A phenylalanine, the only aromatic residue among its charged, polar and small nonpolar neighbours, marks out this site on the ribosome hibernation promoting factor of Aeoliella. The site spans several strands and part of a helix, and the binder is a nanobody. Every structure and outcome here comes from computational prediction, and none from an assay.

Target sequence: MQVRVSTRHGHLSEASKEKITKKVEKLRRLFDRLNDIQVVVDLKDEHNPIVEVQASAEKAKDFVASEKSTEMMAALDLVLDKLEKQLRRYKEKVVERHRDRDREGRQAESEYTADEEE

Starting nanobody: EVQLVESGGGLVQAGDSLRLSCTASGRTSDVHYAAWFRQAPGKEREFVSVISWIAGRTDYADSVRGRFSISADSAKNTVYLQMNSLKPEDTAVYYCAVLDLGLSGILSDPDNYDHWGQGTQVTVSS

The predicted pose of the binder on its target:
């Protein structure tokens, strides 16, 4: 598994790249099948950096989030929080499918009823 | 508020090429990911290709990989889909969609996209 940090329209110090890599580490622990994490920091507006993170799993499942903030590390924190929520939701869906596989017909009716609750 | 307008569709023969364009207008500084989806009659919308305007990364559905090429001109707020070696099974309405900065999801899932164009018809005859 690899973490890669790159920039567009600017550059980051190695210390900043190390900080980013360290924070991204928590995504590894949330989803054990992550193969690759790519971070791009866009510095076109240096006062409002944009951070994009793509977390890729073995089955080519690409989870992405992006955010803009006046602080690069704040943008990264927001992105990681969004990705954490996505990964937790995805893991919950996988677990529920395994537990309830023999109930797909009845589960479909329940799912249909939930859609009407809007 | 972002509006998307597709163009470049038409009727062509198998083996031909077409280039689709999608131009975003309105609050375009918030556009971050742009994608093409397609929908054939009686079928669900299907992911075709995506590009990140920030990272420049691209991805493609397996059915079009090697034949289609996505690109973007962020200065013009325009996304292009170059479609080569077209086949009759490529016949569909092609939709442009964008994912705004600050949102998240799975890029191949149409439910993650908030802004859609009206579509442009591509018809490939044998």
């Amino acid at each position: 598994m690899q973490v890669r940090v790159s920039t567009r329209h600017g550059h980051l110090s190695e210390a900043s790249k190390e900080k980013i890599t360290k924070k991204v580490e928590k995504l590894r622990r949330l989803f054990d099948r992550l193969n690759d994490i790519q971070v791009v920091v866009d510095l076109k507006d240096e006062h409002n950096p944009i951070v994009e993170v793509q977390a890729s799993a073995e089955k080519a499942k690409d989870f992405v989030a992006s955010e803009k903030s006046t602080e690069m590390m704040a943008a990264l924190d927001l992105v990681l929080d969004k990705l954490e929520k996505q990964l937790r939701r995805y893991k919950e869906k996988v677990v529920e499918r395994h537990r309830d596989r023999d109930r797909e017909g009845r589960q479909a009716e329940s799912e249909y009823t939930a859609d009407e609750e809007e | 508020e972002v509006q998307l307008v597709e163009s470049g569709g038409g009727l062509v023969q198998a083996g031909d090429s077409l280039r689709l364009s999608c131009t975003a207008s309105g609050r375009t500084s918030d556009v971050h990911y742009a994608a093409w989806f397609r929908q054939a009659p009686g079928k669900e919308r299907e992911f075709v290709s995506v590009i990140s305007w920030i990272a420049g990364r691209t991805d493609y559905a397996d059915s079009v990989r090697g034949r289609f090429s996505i690109s973007a001109d962020s200065a013009k707020n325009t996304v292009y889909l170059q479609m080569n070696s077209l086949k009759p099974e490529d016949t569909a309405v092609y939709y442009c969609a964008v994912l705004d900065l600050g949102l998240s999801g799975i890029l191949s899932d149409p439910d993650n996209y908030d802004h859609w164009g009206q579509g442009t018809q591509v018809t490939v005859s044998s």

Residues are numbered sequentially along each chain, without an antibody numbering scheme. Each variant mutates the working design, the best so far, and is compared with it.

## Tryptophan at 101

Does L101->W, in the binder's CDR3, favour or disfavour binding? It is predicted to disfavour it. Neither the starting nanobody nor this variant settles into a reliable position on the target, so contacts cannot explain the loss. The starting sequence remains the working design.

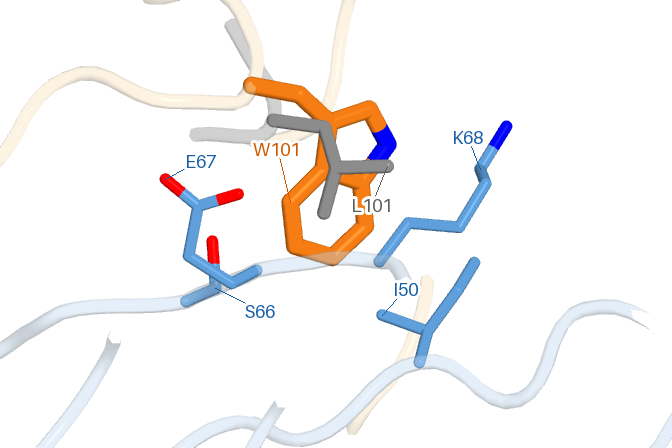
L101->W near target I50, S66, E67 and K68, with the old side chain gray, the new one orange and target residues blue. The close-ups each come from a single predicted structure, whose polar contacts are dashed; a bond that most other predictions lack is treated as absent in the text.

## Serine at 103

Is L103->S, also in CDR3, expected to enhance or reduce affinity? It is expected to enhance it greatly, and is carried forward. The nanobody now takes up a defined position, although the serine only grazes target V64, A65, S66 and K82. Such light contact suggests that the gain comes from removing the leucine, whose bulk may keep the loop from lying against the target.

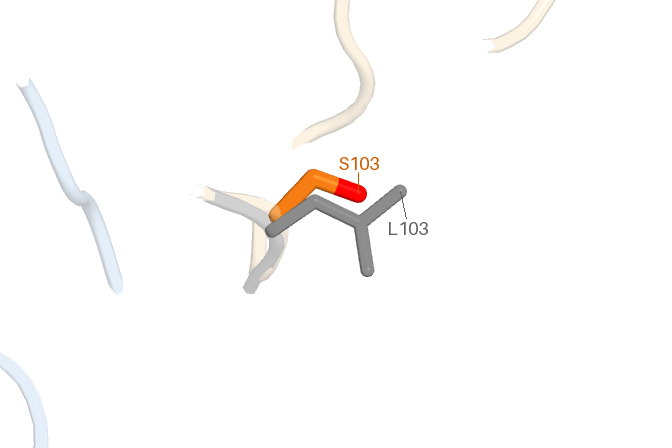
L103->S, with no target residue close enough to be drawn.

## Phenylalanine at 106

Does I106->F in CDR3 make the binder stick better? No, predicted binding is far worse, and I106 stays. The isoleucine rests against target F63, a natural nonpolar pairing. The ring keeps that partner and also reaches target K61 and Y90. More contact does not help here, perhaps because a flat ring sits less comfortably than a compact, branched side chain.

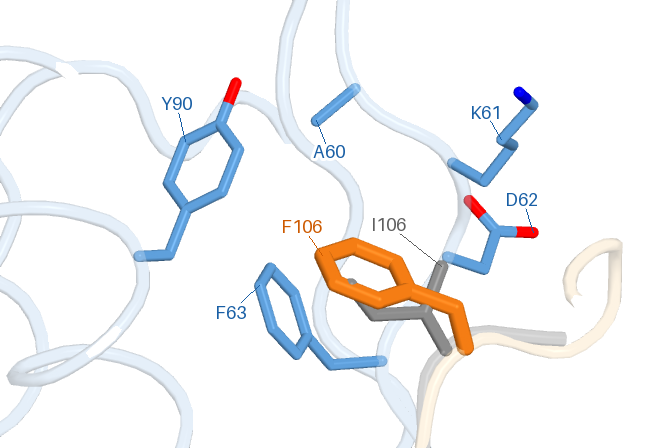
I106->F beside target K61, D62, F63 and Y90.

## Arginine at 33

Does the CDR1 variant Y33->R retain less affinity than the working design? No, it is predicted to retain about the same, and is not adopted. The tyrosine hydrogen-bonds to target E52 and Q54 and lies against E52 and V64. Arginine forms a salt bridge with E52 and keeps the Q54 and V64 contacts. Binder D59 gains a hydrogen bond to target Q54, while binder I54 shifts from target D42 to E52. The charge pair may simply replace what the tyrosine provides.

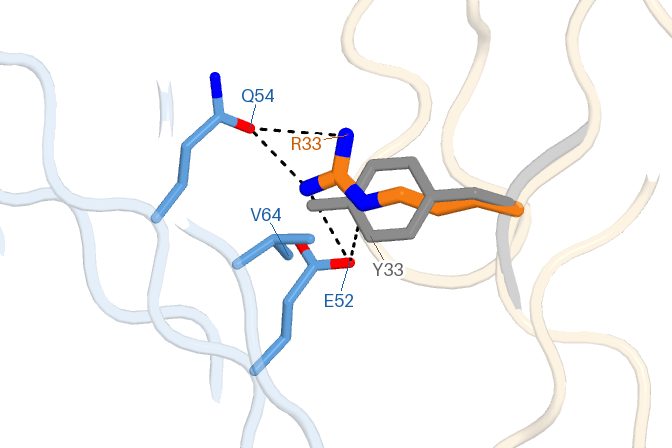
Y33->R with target E52, Q54 and V64.

## Aspartate at 102, tyrosine at 106

What does G102->D + I106->Y, both in CDR3, do to binding? The pair strongly disfavours it in the prediction, and is dropped. Binder G102 makes backbone hydrogen bonds to target S66 and K82, and I106 touches target F63. With both replaced, the nanobody has no dependable placement. Either mutation could be responsible, though the tyrosine resembles the phenylalanine that fares badly at 106.

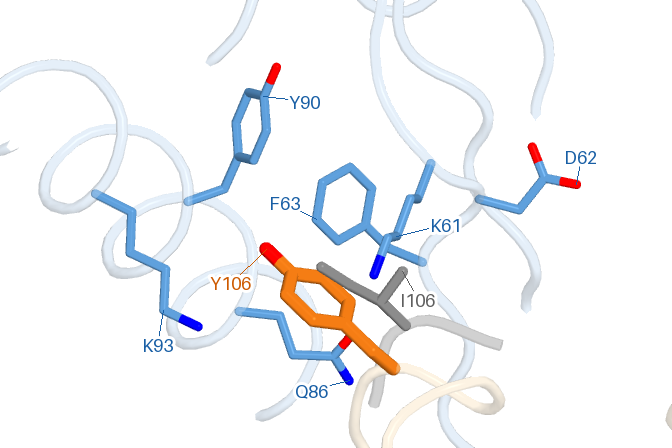
I106->Y, one of the two mutations, near target K61, D62, F63 and Y90.

## Tyrosine at 102

Should G102->Y on its own raise or lower affinity? It is expected to lower it, so the glycine stays. Tyrosine keeps the backbone hydrogen bond to target K82 but loses those to S66, including the backbone pairing. Its ring takes over a contact with target E67 from binder L101, which now bonds to S66 through its backbone. Glycine's small size and flexibility probably allow a close approach that a side chain prevents.

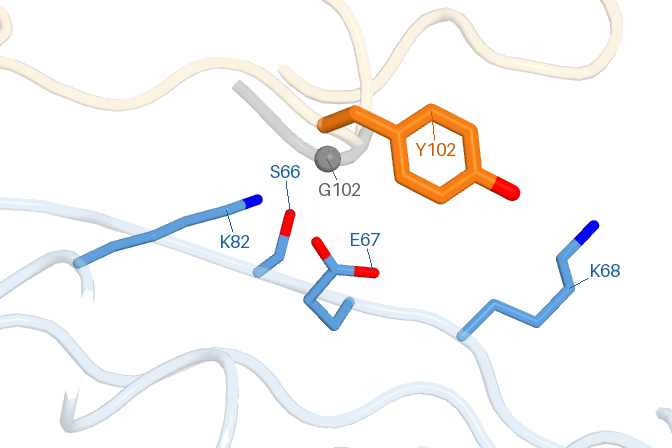
G102->Y among target S66, E67, K68 and K82.

## Serine at 55

Does A55->S in CDR2 help the binder hold on? Yes, predicted binding improves, and the serine joins the working design. Like alanine, it touches target V40 and makes a backbone hydrogen bond to R8, but its hydroxyl adds a hydrogen bond to E52. Binder Y33 gives up its E52 contacts, and binder I54 moves from target D42 to E52. A small donor seems to suit the carboxylate in this setting, though the rearrangement may also contribute.

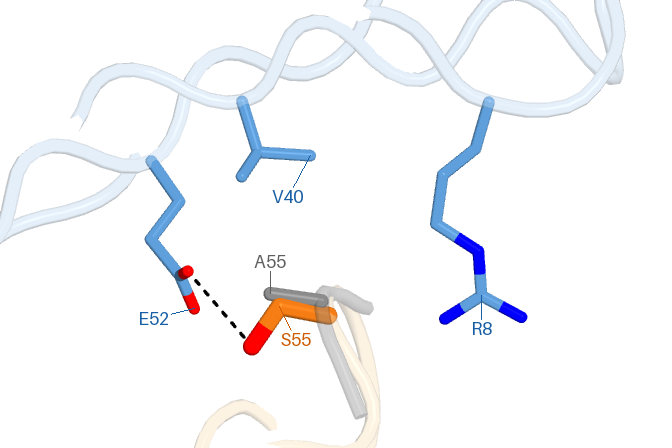
A55->S with target R8, V40 and E52.

## Asparagine at 57

Does R57->N in CDR2 give up any affinity? No, the computed affinity is about the same, and R57 is kept. Arginine hydrogen-bonds to target Q38 and lies along Q38 and Q54. Asparagine keeps only the hydrogen bond, which suggests that the long chain and positive charge add little.

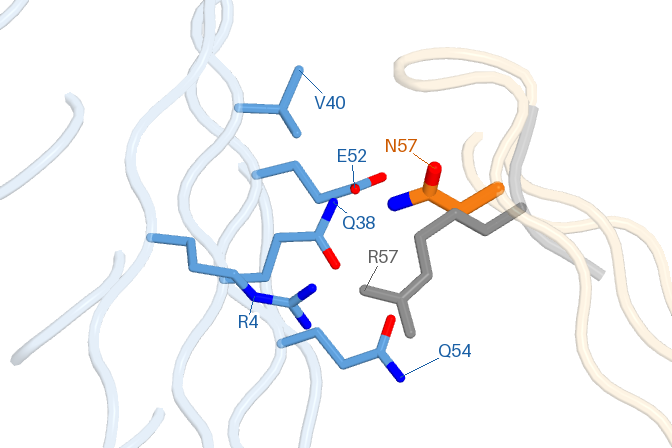
R57->N near target Q38, V40, E52 and Q54.

## Isoleucine at 105

Is G105->I in CDR3 favourable or unfavourable for binding? It is predicted to be very unfavourable, and is discarded. The backbone pairing with target V64 survives, and the new side chain even presses against V64. However, binder L101 loses contact with target S66, and binder S104 loses its hydrogen bond to target Q86. A branched side chain here probably distorts the surrounding loop.

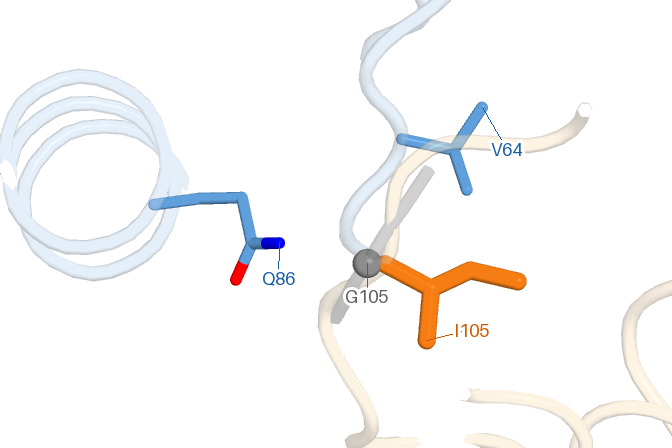
G105->I beside target V64 and Q86.

## Lysine at 32

Is H32->K in CDR1 expected to strengthen or weaken binding? It is expected to weaken it, and the histidine stays. H32 fits against target E52 and S66 and hydrogen-bonds to both, whereas lysine only brushes target I50. Binder Y33 switches from target Q54 to E52 and S66, while binder G102 loses a hydrogen bond to S66 and binder L107 loses side-chain contact with target D62. The compact ring appears to offer a geometry that a flexible positive chain cannot.

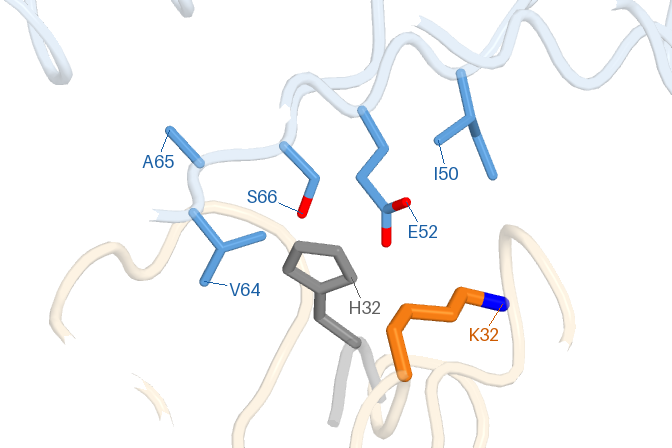
H32->K near target I50, E52, V64 and S66.

## Glutamate at 107

Does L107->E in CDR3 tighten the binder's grip? No, modelled binding is worse, so L107 is retained. Leucine pairs its backbone with target D62 and leans on D62 and V64. Glutamate keeps the pairing but loses V64 and brings a negative charge close to D62. Hydrogen bonds from binder Y33 to target Q54 and binder R57 to target Q38 also disappear. Repulsion and lost nonpolar contact are both plausible causes.

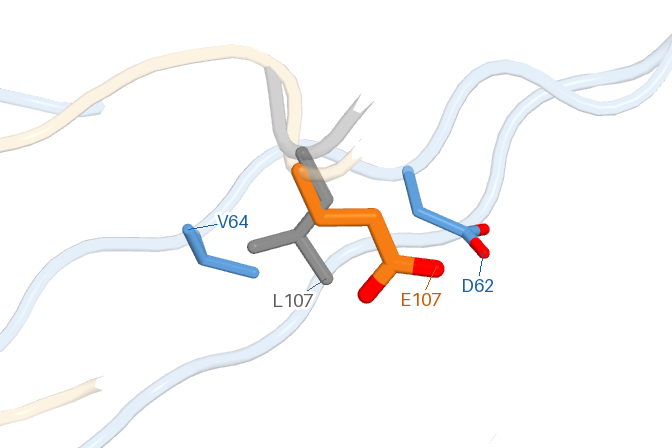
L107->E with target D62 and V64.

## Alanine at 55, asparagine at 106

Does S55->A + I106->N retain less affinity than the working design? Yes, far less in the prediction, and it is set aside. Alanine removes the hydrogen bond to target E52, which binder Y33 contacts again in place of binder I54. Asparagine leaves target F63 to touch K61 and bond to the D62 backbone, while binder L107 loses side-chain contact with D62. Undoing the serine reverses an earlier gain, and losing the F63 contact probably adds to the cost.

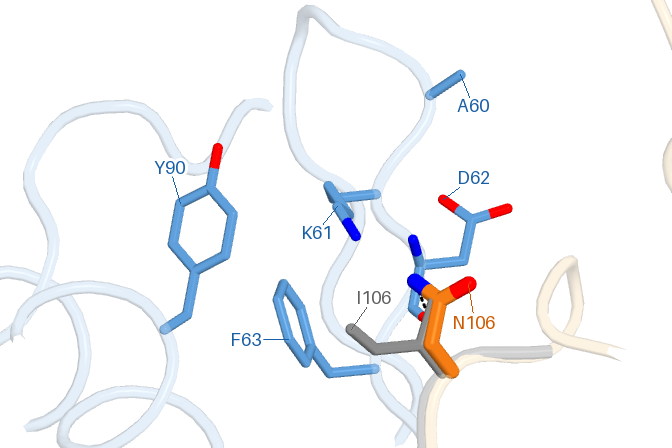
I106->N, one of the two mutations, near target K61, D62 and F63.

## Serine at 54, leucine at 57

Does I54->S + R57->L in CDR2 work for or against binding? It is predicted to work strongly against it, and neither mutation is kept. Binder I54 nestles against target I50 and E52. Serine trades that packing for a hydrogen bond to E52, keeping the backbone bond to R8. Leucine still touches target Q38 but cannot hydrogen-bond to it, and loses Q54. Binder H32 also loses its bond to target S66, and binder Y33 moves from target Q54 to E52. The two mutations' shares cannot be separated.

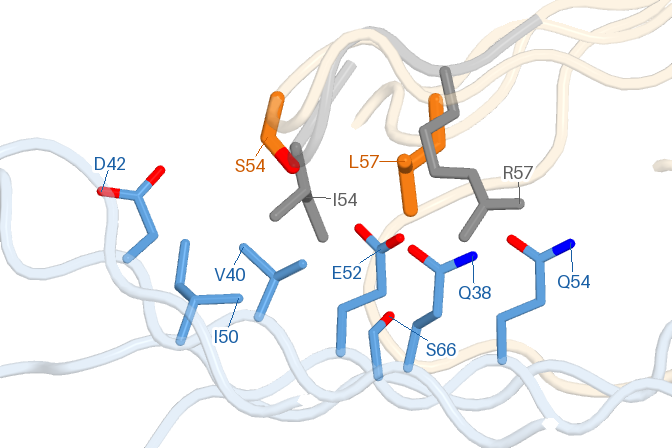
I54->S + R57->L near target Q38, I50, E52 and Q54.

## Methionine at 33, threonine at 34

Is Y33->M + A34->T in CDR1 likely to enhance or reduce affinity? It is expected to enhance it, and both mutations enter the working design. Methionine keeps the tyrosine's contact with target V64 and gives up the hydrogen bond to Q54. Position 34 has no lasting target contact before or after. A flexible nonpolar chain may suit the valine, or threonine may steady the loop, but the contacts do not settle which mutation helps.

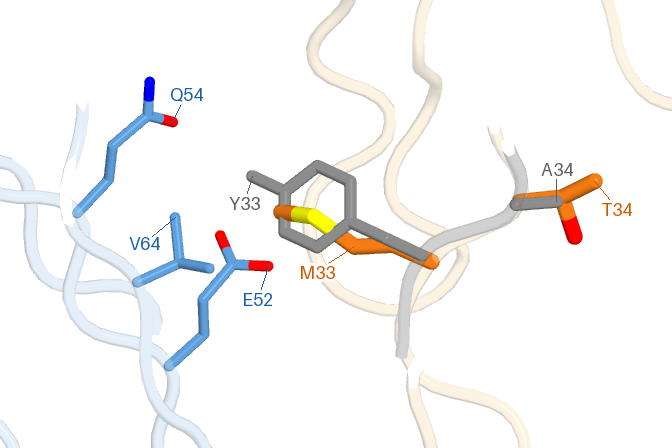
Y33->M + A34->T, with target E52, Q54 and V64.

## Proline at 31

Does V31->P in CDR1 make the binder stick better? No, predicted binding stays roughly where it is, and V31 remains. Neither residue holds a contact with the target. Binder D30 gains a salt bridge with target K68, and binder H32 now touches target A65, but these additions bring no clear benefit.

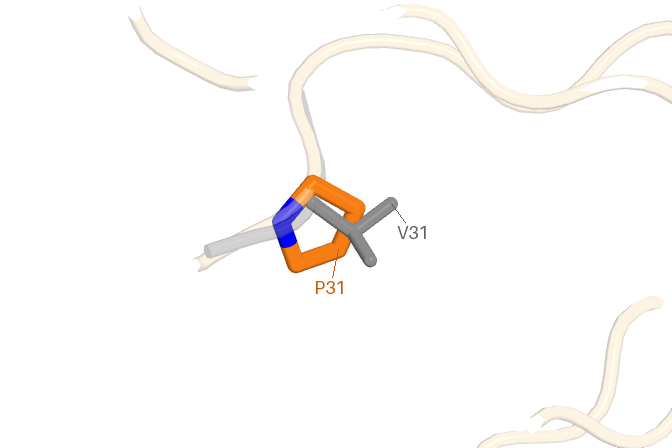
V31->P, with no target residue near enough to be shown.

## Glutamine at 102

Does G102->Q leave the binder with less affinity? Yes, it is predicted to hold less, and the glycine is kept. Glutamine loses the backbone hydrogen bonds to target S66 and K82 and only skims K82. Binder L101 trades its packing against target S66 and K68 for a backbone bond to S66, and binder G105 gains one to target Q86. As with tyrosine, a side chain seems to pull position 102 away from the strand.

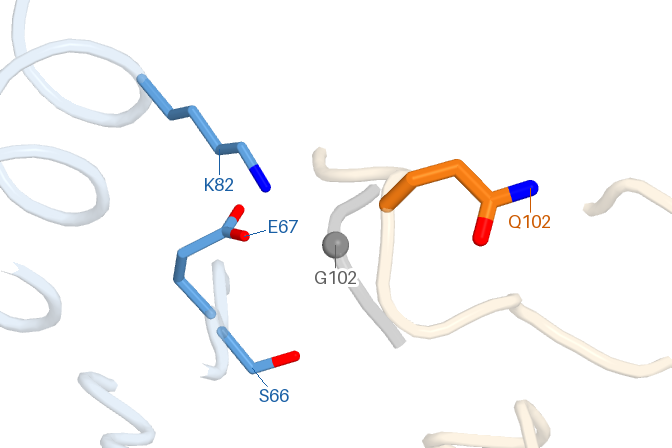
G102->Q near target S66, E67 and K82.

## Alanine at 55

Does S55->A alone favour or disfavour binding, with binder M33 and T34 in place? It is predicted to do neither, and the serine stays. Alanine keeps the contact with target V40 and loses the hydrogen bond to E52. Since serine helps alongside Y33 and A34, its value appears to depend on its neighbours.

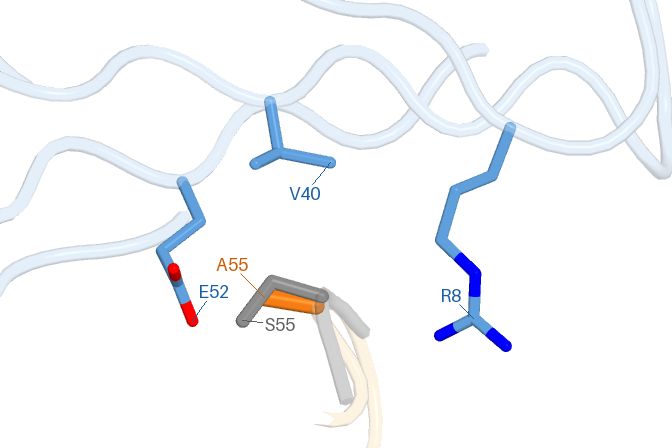
S55->A with target R8, V40 and E52.

## Tryptophan at 106

Is I106->W expected to raise or lower affinity? It is expected to lower it, and is not adopted. Tryptophan keeps the isoleucine's contact with target F63 and spreads onto K61 and D62. As with phenylalanine, the broader contact does not pay, which suggests that shape matters more than area here.

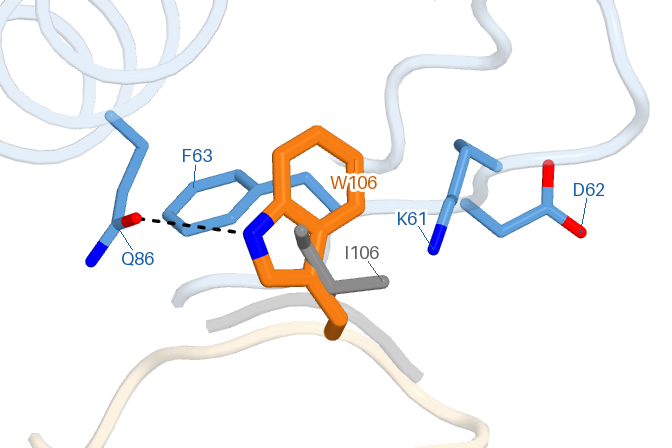
I106->W beside target K61, D62, F63 and Q86.

## What does this target want from a binder?

The best design carries Y33->M + A34->T + A55->S + L103->S. It has a confidently modelled interface and is predicted to bind far better than the start.

Final nanobody: EVQLVESGGGLVQAGDSLRLSCTASGRTSDVHMTAWFRQAPGKEREFVSVISWISGRTDYADSVRGRFSISADSAKNTVYLQMNSLKPEDTAVYYCAVLDLGSSGILSDPDNYDHWGQGTQVTVSS

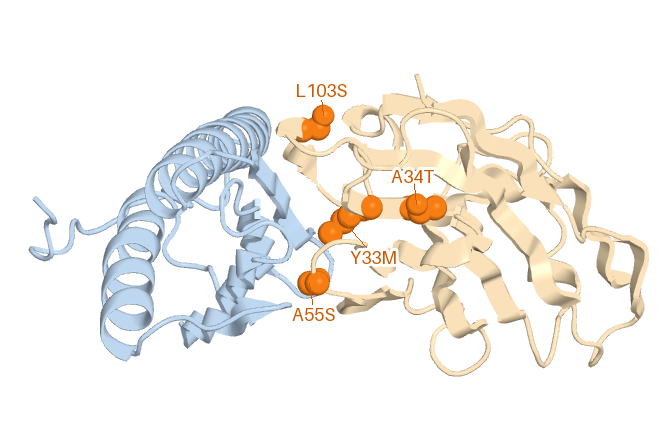
The whole final complex, with the target pale blue, the binder pale orange and side chains that differ from the start as orange spheres.

The predictions favour a CDR3 that lies close along a target strand, with binder G102, G105 and L107 pairing their backbones with target S66, V64 and D62. They favour glycine at 102 and 105, and serine over leucine at 103. Nonpolar side chains flank this stretch: binder L101 against target I50, S66 and K68, I106 against F63, and L107 against V64. Binder S104 ties the loop to the helix through target Q86.

Around target E52, the predictions favour histidine at binder position 32, which also bonds to target S66, supported by the hydroxyls of binder S52 and S55, although the latter is dispensable in the final design. Binder I54 covers target I50, and arginine or asparagine at 57 bonds to target Q38. M33, against target V64, is favoured together with T34.

The predictions argue against side chains at 102 and 105, aromatic rings at 106, lysine at 32, an acid at 107 beside target D62, and changing I54 and R57 together to serine and leucine. Added contacts and salt bridges do not reliably improve predicted binding, and preserving the close backbone fit of CDR3 appears to matter more.